# A nanobody against a PadR-like regulator from Vulcanisaeta

The target is a transcriptional regulator of the PadR-like family from the archaeon Vulcanisaeta, and the sequence used may be only one domain of the protein. The binder is a nanobody (VHH) of 121 residues.

Target sequence: MSQKALNRLMIKLTKENLWIYIVKLLMERPMYGYEIAKEIRERFNIDITNVGVYVVLYKMERDGLLETFISNGSKMYRLRPDTIELWLRARDFISSILKQVFNCGVDCGPGKT

Starting nanobody: QVQLVESGGRLVQTGGSLRLSCAASGDVFSINLMGWFRQAPGKEREFVAAIFVSDGYPYYADSVAGRFTISRDNAKNTVALQMNSLKPEDTAIYYCAAFARTSSNGLAVYWGQGTQVTVSS

Backbone model:
């Protein structure tokens, strides 16, 4: 119950910035929308509906972060070129916060220095 | 771990052509995407081109589209960048990059040491 600040942080870093996770998946390979939705829930344990994922995909396409094409009769998603660099800049930004605030790099797990 | 070695950077005249090569070694089966970034003195790193290992789909930055061609040879784990119609603004250190899936389902990025391309006017 007294975890409001932590819960807000977790929502901000997952649901409200889902694009980071979607771009990571699409850097591995192009995917159908249903694959992206499945990966988001199963691989990252993000509690979001299929509709919620498709809304984000629509906004990302409108914003020029990804594009679609038809593969085997169904809509498939892939990155637009500029999105790779944007994702790397986001990664660098988050890494800088880890160092400045928590005095650790990308390896902040238990039992790590 | 993945090691990347670039080669082919040199001085060329405006309008000229140049071919860069990048050889990957180590855990090469984990690589999903390979590509090229560049950094000119006093500027931020800039995406140039990338290619998916699985199907060979290429990506190009708008600034190089139509002039540069990325290709790969999966048998040799190499990626090449054919650069045509070179301009002085293409002058930079060119870095090969590989994006590889980790055992923890993360995505690791590996960089080469860079190769200098200089385009004289």
């Amino acid at each position: 119950m007294s975890q409001k600040a932590l819960n807000r942080l977790m929502i901000k870093l997952t649901k409200e910035n889902l694009w980071i996770y979607i771009v990571k998946l699409l850097m591995e390979r192009p995917m159908y929308g249903y694959e992206i939705a499945k990966e988001i829930r199963e691989r990252f344990n993000i509690d979001i509906t299929n509709v919620g994922v498709y809304v984000v995909l629509y906004k990302m396409e409108r914003d020029g972060l990804l594009e679609t094409f038809i593969s085997n009769g169904s809509k498939m998603y892939r990155l637009r070129p500029d999105t790779i660099e944007l994702w790397l800049r986001a990664r660098d930004f988050i890494s800088s916060i880890l160092k400045q605030v928590f005095n650790c790099g990308v390896d902040c797990g238990p039992g790590k220095t | 771990q993945v090691q990347l070695v670039e080669s082919g950077g040199r001085l060329v005249q405006t309008g000229g052509s140049l071919r860069l090569s990048c050889a990957a070694s180590g855990d090469v089966f984990s690589i999903n995407l390979m590509g090229w970034f560049r950094q000119a003195p006093g500027k931020e790193r800039e995406f140039v081109a990338a290619i998916f290992v699985s199907d060979g789909y290429p990506y190009y930055a708008d600034s190089v589209a139509g002039r540069f061609t990325i290709s790969r040879d999966n048998a040799k784990n190499t990626v090449a960048l054919q650069m045509n119609s070179l301009k002085p603004e293409d002058t930079a250190i060119y870095y090969c990059a590989a994006f590889a899936r980790t055992s923890s389902n993360g995505l690791a990025v590996y960089w080469g040491q860079g190769t200098q391309v200089t385009v004289s006017s």

Residues are numbered sequentially along each chain, without an antibody numbering scheme. On the target, the site includes a helix bearing K24, L26, M27 and E28, the following loop with R29 and P30, and the helical residue R43. Strands contribute E67, R78 and L79, and a further helical stretch runs from P81 to D92.

All structures and effects described here come from a structural model, and although plausible, they have not been tested by experiment. Every substitution is in the binder, and each design is built from and compared with the current lead, initially the starting nanobody.

## The CDR3 loop

The first design, S103→P, leaves predicted affinity essentially unchanged. Neither serine nor proline makes a lasting contact with the target, and the loop appears to tolerate proline's restricted backbone. The starting nanobody remains the current lead.

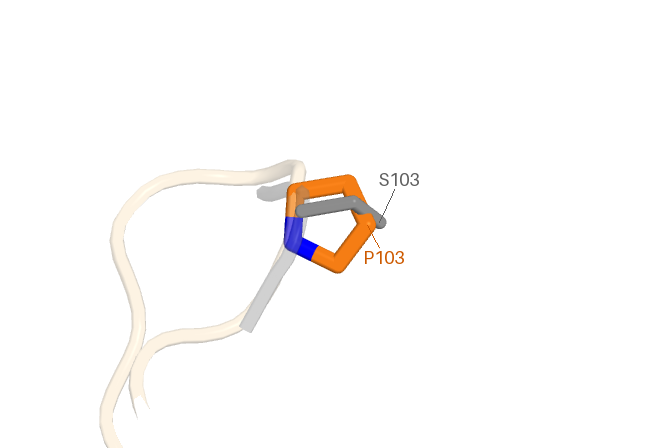
S103→P, with no target residue close enough to draw; in the close-ups, the old side chain is gray, the new one orange and target residues blue. Only one of the repeated predictions is pictured each time, with dashes for its possible hydrogen bonds; only those that persist from model to model count as bonds in the text.

With N105→W, predicted affinity falls sharply. The original asparagine rests against target R43 and forms backbone hydrogen bonds with target K24 and R43. With tryptophan, the model cannot place the binder reliably, so the new contacts are unknown. A large indole ring probably fits poorly in this polar spot.

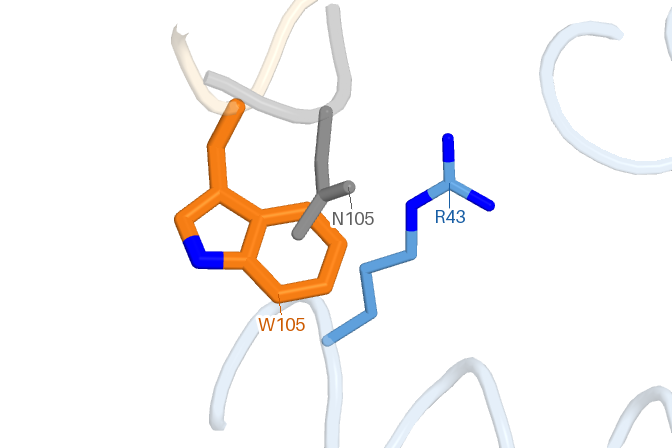
N105→W beside target R43.

The neighbouring substitution G106→L is expected to hurt badly. Glycine only grazes target K24, and the leucine variant has no dependable binding mode. The loop may need glycine's backbone freedom, or there may be no room for a side chain.

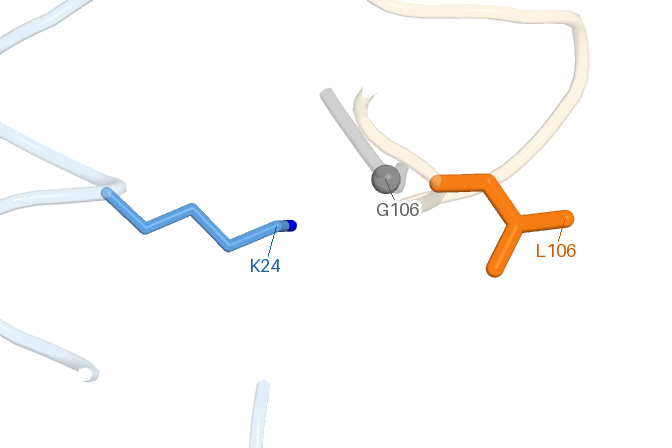
G106→L beside target K24.

V109→A also gives a much lower predicted affinity, and its position on the target is uncertain. Valine makes only marginal contact with target L88, which hardly explains so large an effect. It may help to support the shape of CDR3.

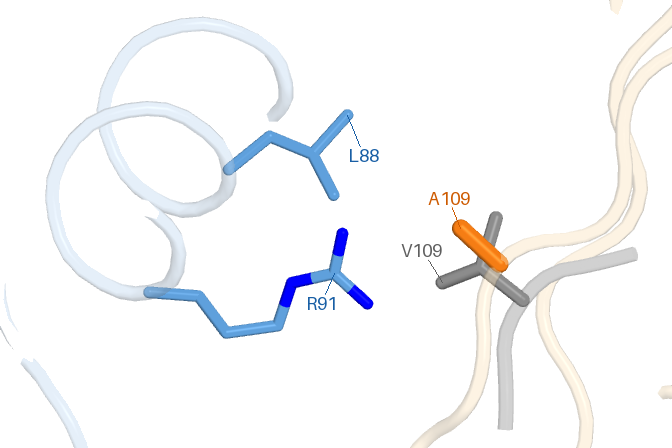
V109→A with target L88 and R91.

## The loops around target K24 to P30

The design F52→I + Y59→F + N105→G is expected to be a far weaker binder. In the current lead, F52 of CDR2 lies across target M27 to P30, Y59 packs against target L79 and hydrogen-bonds to its backbone, and N105 meets target R43. The substitutions remove a ring, a hydroxyl and an amide, respectively. No trustworthy complex emerges, and the loss cannot be assigned to any one of them.

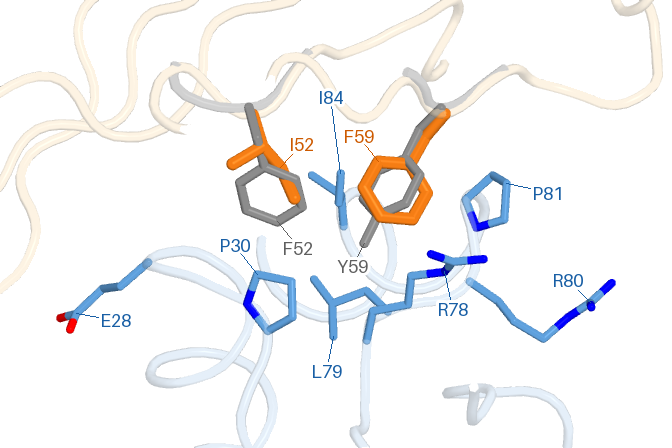
Y59→F and F52→I, laid onto the earlier design's pose, with target E28, P30, R78 to P81 and I84.

For L33→V in CDR1, predicted affinity drops steeply. Leucine lightly brushes target M27 and I84, whereas the valine variant cannot be positioned with confidence. The shorter side chain may leave a gap beside these hydrophobic residues, although the original contacts are too faint to establish this.

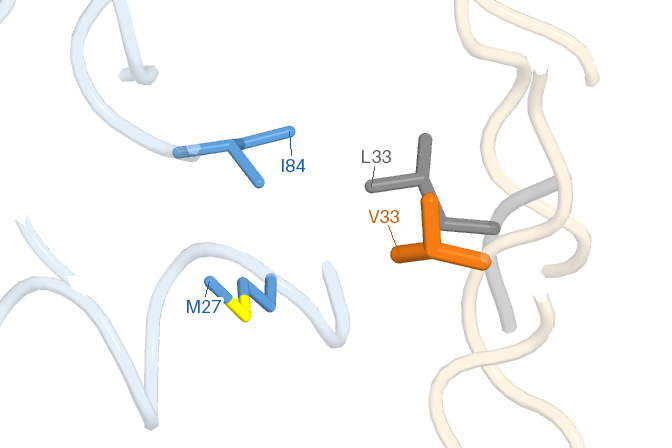
L33→V with target M27 and I84.

Predicted affinity rises with N105→D. Aspartate keeps the backbone hydrogen bond to target K24 and replaces asparagine's contacts at target R43 with a salt bridge. It also brings a negative charge near target E28, but the attraction to arginine apparently outweighs this repulsion. The side chain thus gains a complementary charge with almost no change in size, and this design becomes the current lead.

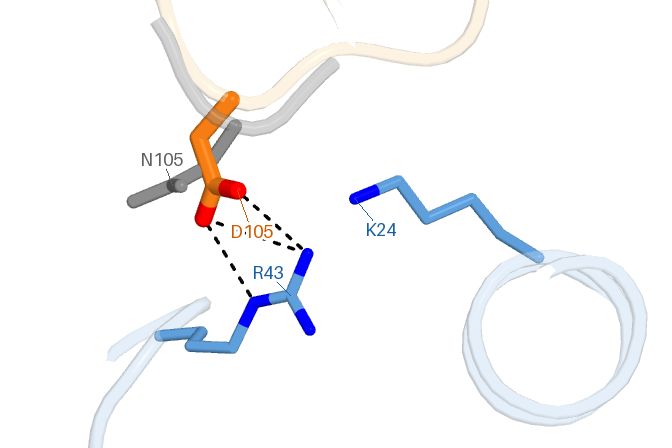
N105→D with target K24 and R43.

V53→A makes no appreciable difference to predicted affinity. Neither side chain at this CDR2 position engages the target consistently, and the substitution is not kept.

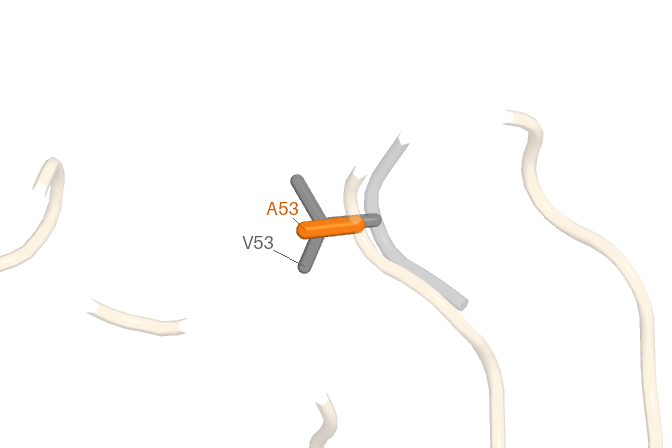
V53→A, with no target residue close enough to draw.

F52→S is expected to give a stronger binder. In the current lead, the phenylalanine packs only against target M27, and serine has no persistent target contact at all. Elsewhere, binder L33 now packs against target I84, and binder F47 gains packing and a backbone hydrogen bond with target E85. In exchange, binder F37 and R45 lose their contacts with E85, and binder Y59 loses its hydrogen bond to target L79. These mixed changes offer no simple explanation, though removing the ring may let the nanobody settle more comfortably. S52 joins D105 in the current lead.

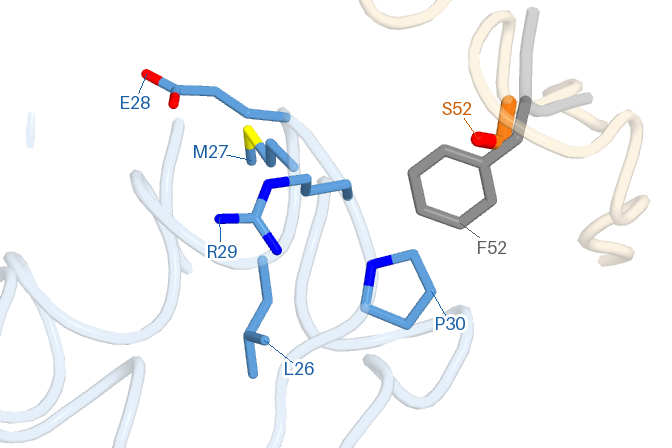
F52→S with target L26 to P30.

## CDR2 and CDR3 across the site

With S54→R + R101→G + V109→I, predicted affinity is much lower. In the current lead, S54 skims target E28 to P30, R101 lies near the like-charged target R43, and V109 packs against target L88. The variant has no reliable pose. Any relief from removing the repulsion at R101 may be outweighed by a looser CDR3, by a new arginine near target R29 or by crowding at position 109, but these effects cannot be separated.

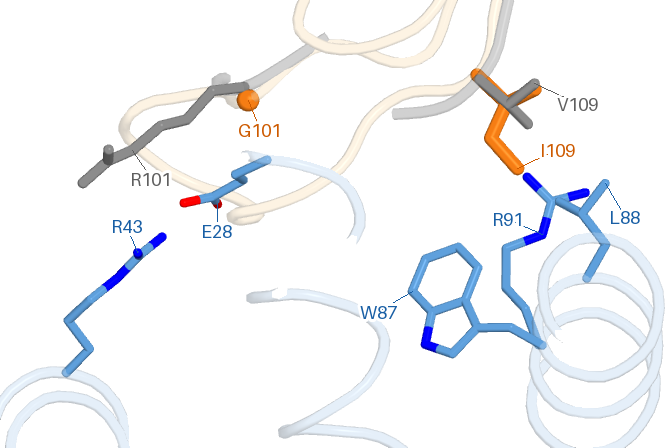
V109→I and R101→G, laid onto the earlier design's pose, with target E28, R43, W87, L88 and R91.

D105→G is expected to hurt severely. Glycine cannot form aspartate's salt bridge to target R43, and the model no longer settles on a binding mode. Together with the tryptophan and asparagine results, this suggests that the position needs a compact polar side chain, preferably an acidic one.

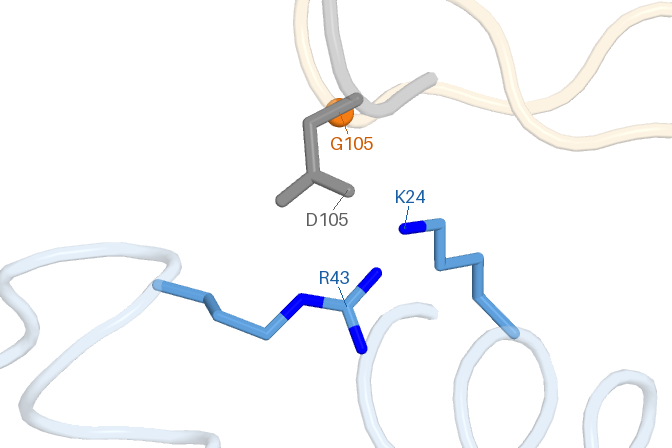
D105→G, laid onto the earlier design's pose, with target K24 and R43.

The design S52→Q + V53→A + S103→P has a higher predicted affinity. Where serine made no lasting contact, glutamine hydrogen-bonds to the backbone of target L26, M27 and E28. Its amide suits the end of a helix, where backbone carbonyls often lack partners. Binder S54 also gains a hydrogen bond to the backbone of target E28, and binder D105 no longer sits close to that residue's charge. At target E85, the packing of binder F37 and the salt bridge from binder R45 return, while binder F47 loses its packing.

A53 and P103 remain away from the target, and each was neutral alone in an earlier lead. Glutamine is therefore the likeliest source of the gain, although it is not tested separately. All three substitutions pass into the current lead.

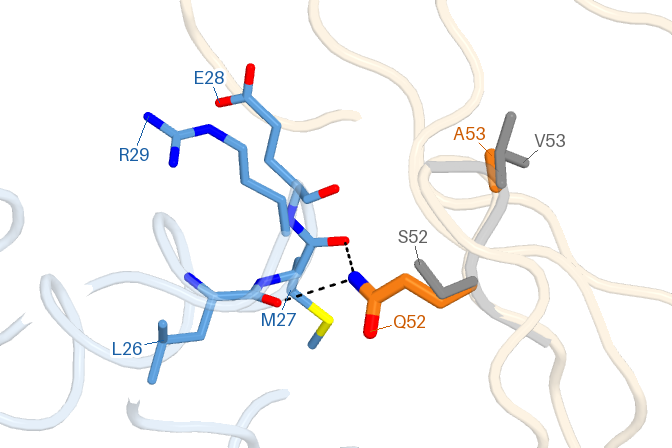
S52→Q and V53→A with target L26 to R29.

Predicted affinity falls a long way with Y57→K + G106→S + L107→V. In the current lead, Y57 hydrogen-bonds to target E67 and packs against target R78, G106 just reaches target K24, and L107 lies against target K24, M27 and W87. The variant cannot be placed reliably. A positive charge beside R78, the loss of glycine and a shorter hydrophobic side chain could each contribute.

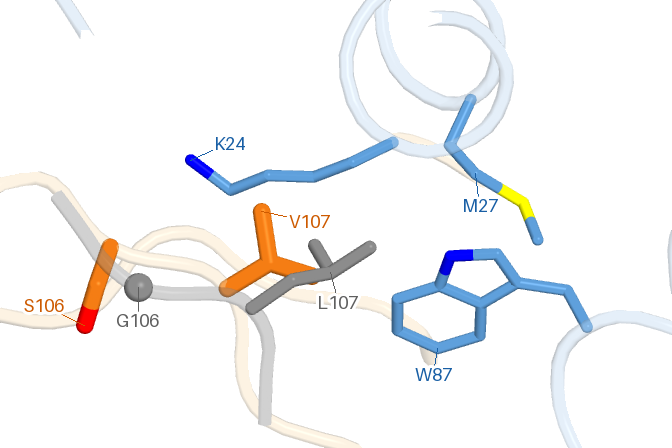
L107→V and G106→S, laid onto the earlier design's pose, with target K24, M27 and W87.

S54→E + Y59→M + L107→F is expected to be a much weaker binder. E54 rests against target R29 but lacks serine's hydrogen bond to the backbone of target E28. M59 only brushes target L79 and I84, whereas tyrosine covered these as well as R78 and P81. F107 retains target K24 and M27 but loses W87, as does binder F99. Packing thins in separate parts of the site, and no single substitution can be held responsible.

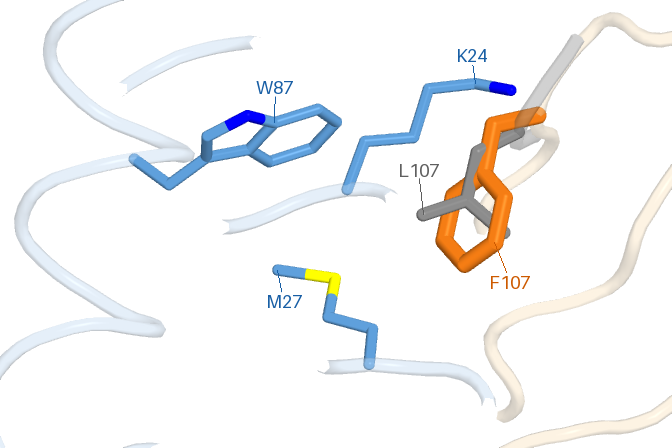
L107→F with target K24, M27 and W87.

## The hydrophobic patch and its rim

N32→F in CDR1 lowers predicted affinity. Phenylalanine keeps asparagine's contact with target E28 and extends to target M27. However, binder S54 loses its hydrogen bond to E28, binder F99 leaves target W87, and binder L107 leaves M27. The ring appears to gain its contact by displacing neighbours that already fit well.

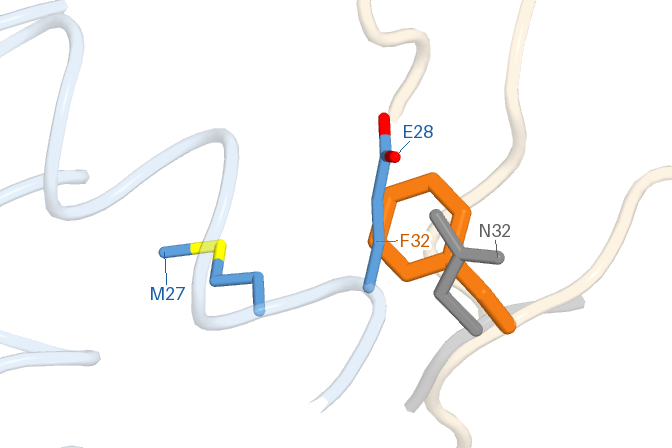
N32→F with target M27 and E28.

For D55→E + F99→M + D105→N, predicted affinity is far lower. E55, like the aspartate, hardly reaches target P30. M99 keeps target M27 and L88 but misses I84 and W87, which the phenylalanine ring also covered. N105 retains the backbone hydrogen bond to target K24 but exchanges the salt bridge at target R43 for packing and a hydrogen bond to its backbone. Binder R45 also loses its salt bridge to target E85. The earlier comparison of asparagine with aspartate suggests that position 105 explains part of the loss, and poorer packing at position 99 may add to it.

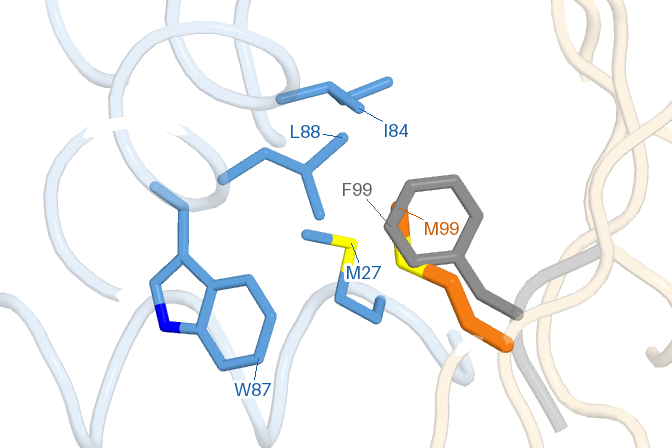
F99→M with target M27, I84, W87 and L88.

D55→I is expected to hurt. Isoleucine packs against target P30 more fully than aspartate does, but binder Y57 loses its hydrogen bond to target E67 and binder Y59 loses contact with target R78. The hydrophobic side chain may shift CDR2 enough to pull both tyrosines out of position.

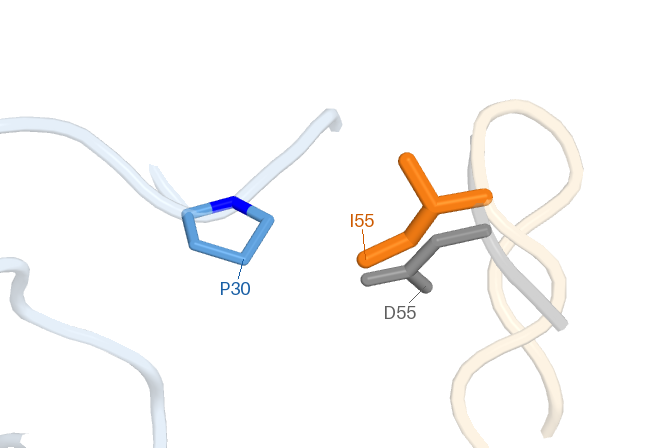
D55→I beside target P30.

With L33→I, predicted affinity stays about the same. Isoleucine keeps the contact with target I84 and adds target M27, which binder N32 now also reaches. At target E85, binder F47 gains packing while binder F37 and R45 lose their contacts. Given the valine result, side-chain size seems to matter more here than branching. The current lead keeps its leucine.

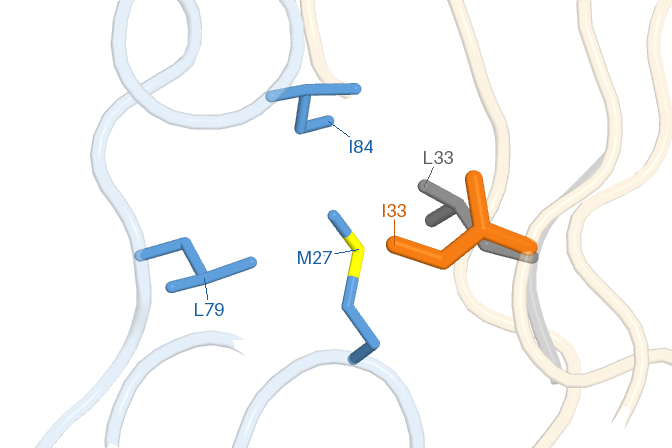
L33→I with target M27, L79 and I84.

Y57→D is expected to give a weaker binder. Tyrosine hydrogen-bonds to target E67 and lies against target R78, whereas aspartate scarcely reaches R78, and binder Y59 loses contact with target P81. An acid near an arginine is evidently not enough: here it is probably too short to pair well, and the aromatic surface is lost.

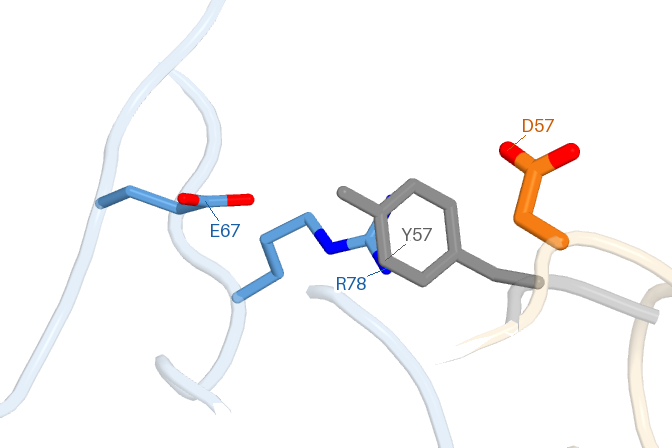
Y57→D with target E67 and R78.

## The interface as a whole

The best design overall carries F52→Q + V53→A + S103→P + N105→D. Its predicted affinity is much higher than that of the starting nanobody, and its interface is modelled with confidence.

Final nanobody: QVQLVESGGRLVQTGGSLRLSCAASGDVFSINLMGWFRQAPGKEREFVAAIQASDGYPYYADSVAGRFTISRDNAKNTVALQMNSLKPEDTAIYYCAAFARTPSDGLAVYWGQGTQVTVSS

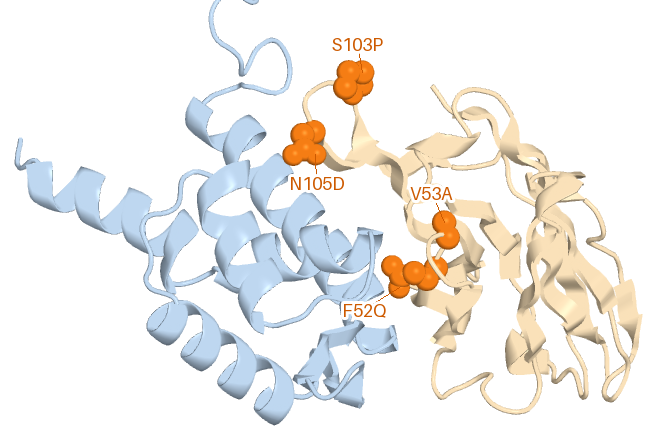
The final complex, with the target in pale blue, the binder in pale orange and the side chains that differ from the start as orange spheres.

The predictions favor a binder that covers the hydrophobic patch formed by target M27, I84, W87 and L88. Binder F99 and L107 supply much of this packing, with leucine or isoleucine at position 33 and valine at 109. The framework residues F37, F47 and W111 extend it, while binder E44 and R45 form salt bridges with target R89 and E85, respectively, although no framework position was varied.

Around the patch, the predictions favor precisely placed polar groups: aspartate at binder position 105 for target R43, and glutamine at 52, supported by serine at 54, for the backbone of target L26 to E28. Tyrosines at binder positions 57 and 59 suit the surface formed by target E67, R78, L79 and P81. Binder positions 53 and 103 tolerate the substitutions tried.

The changes to avoid, on these predictions, are added bulk at binder positions 32, 105 and 106, shorter side chains at 33, 57 and 109, glycine at 105 and isoleucine at 55. A new hydrophobic contact at the rim is not expected to help when it disturbs the packing and hydrogen bonds already in place.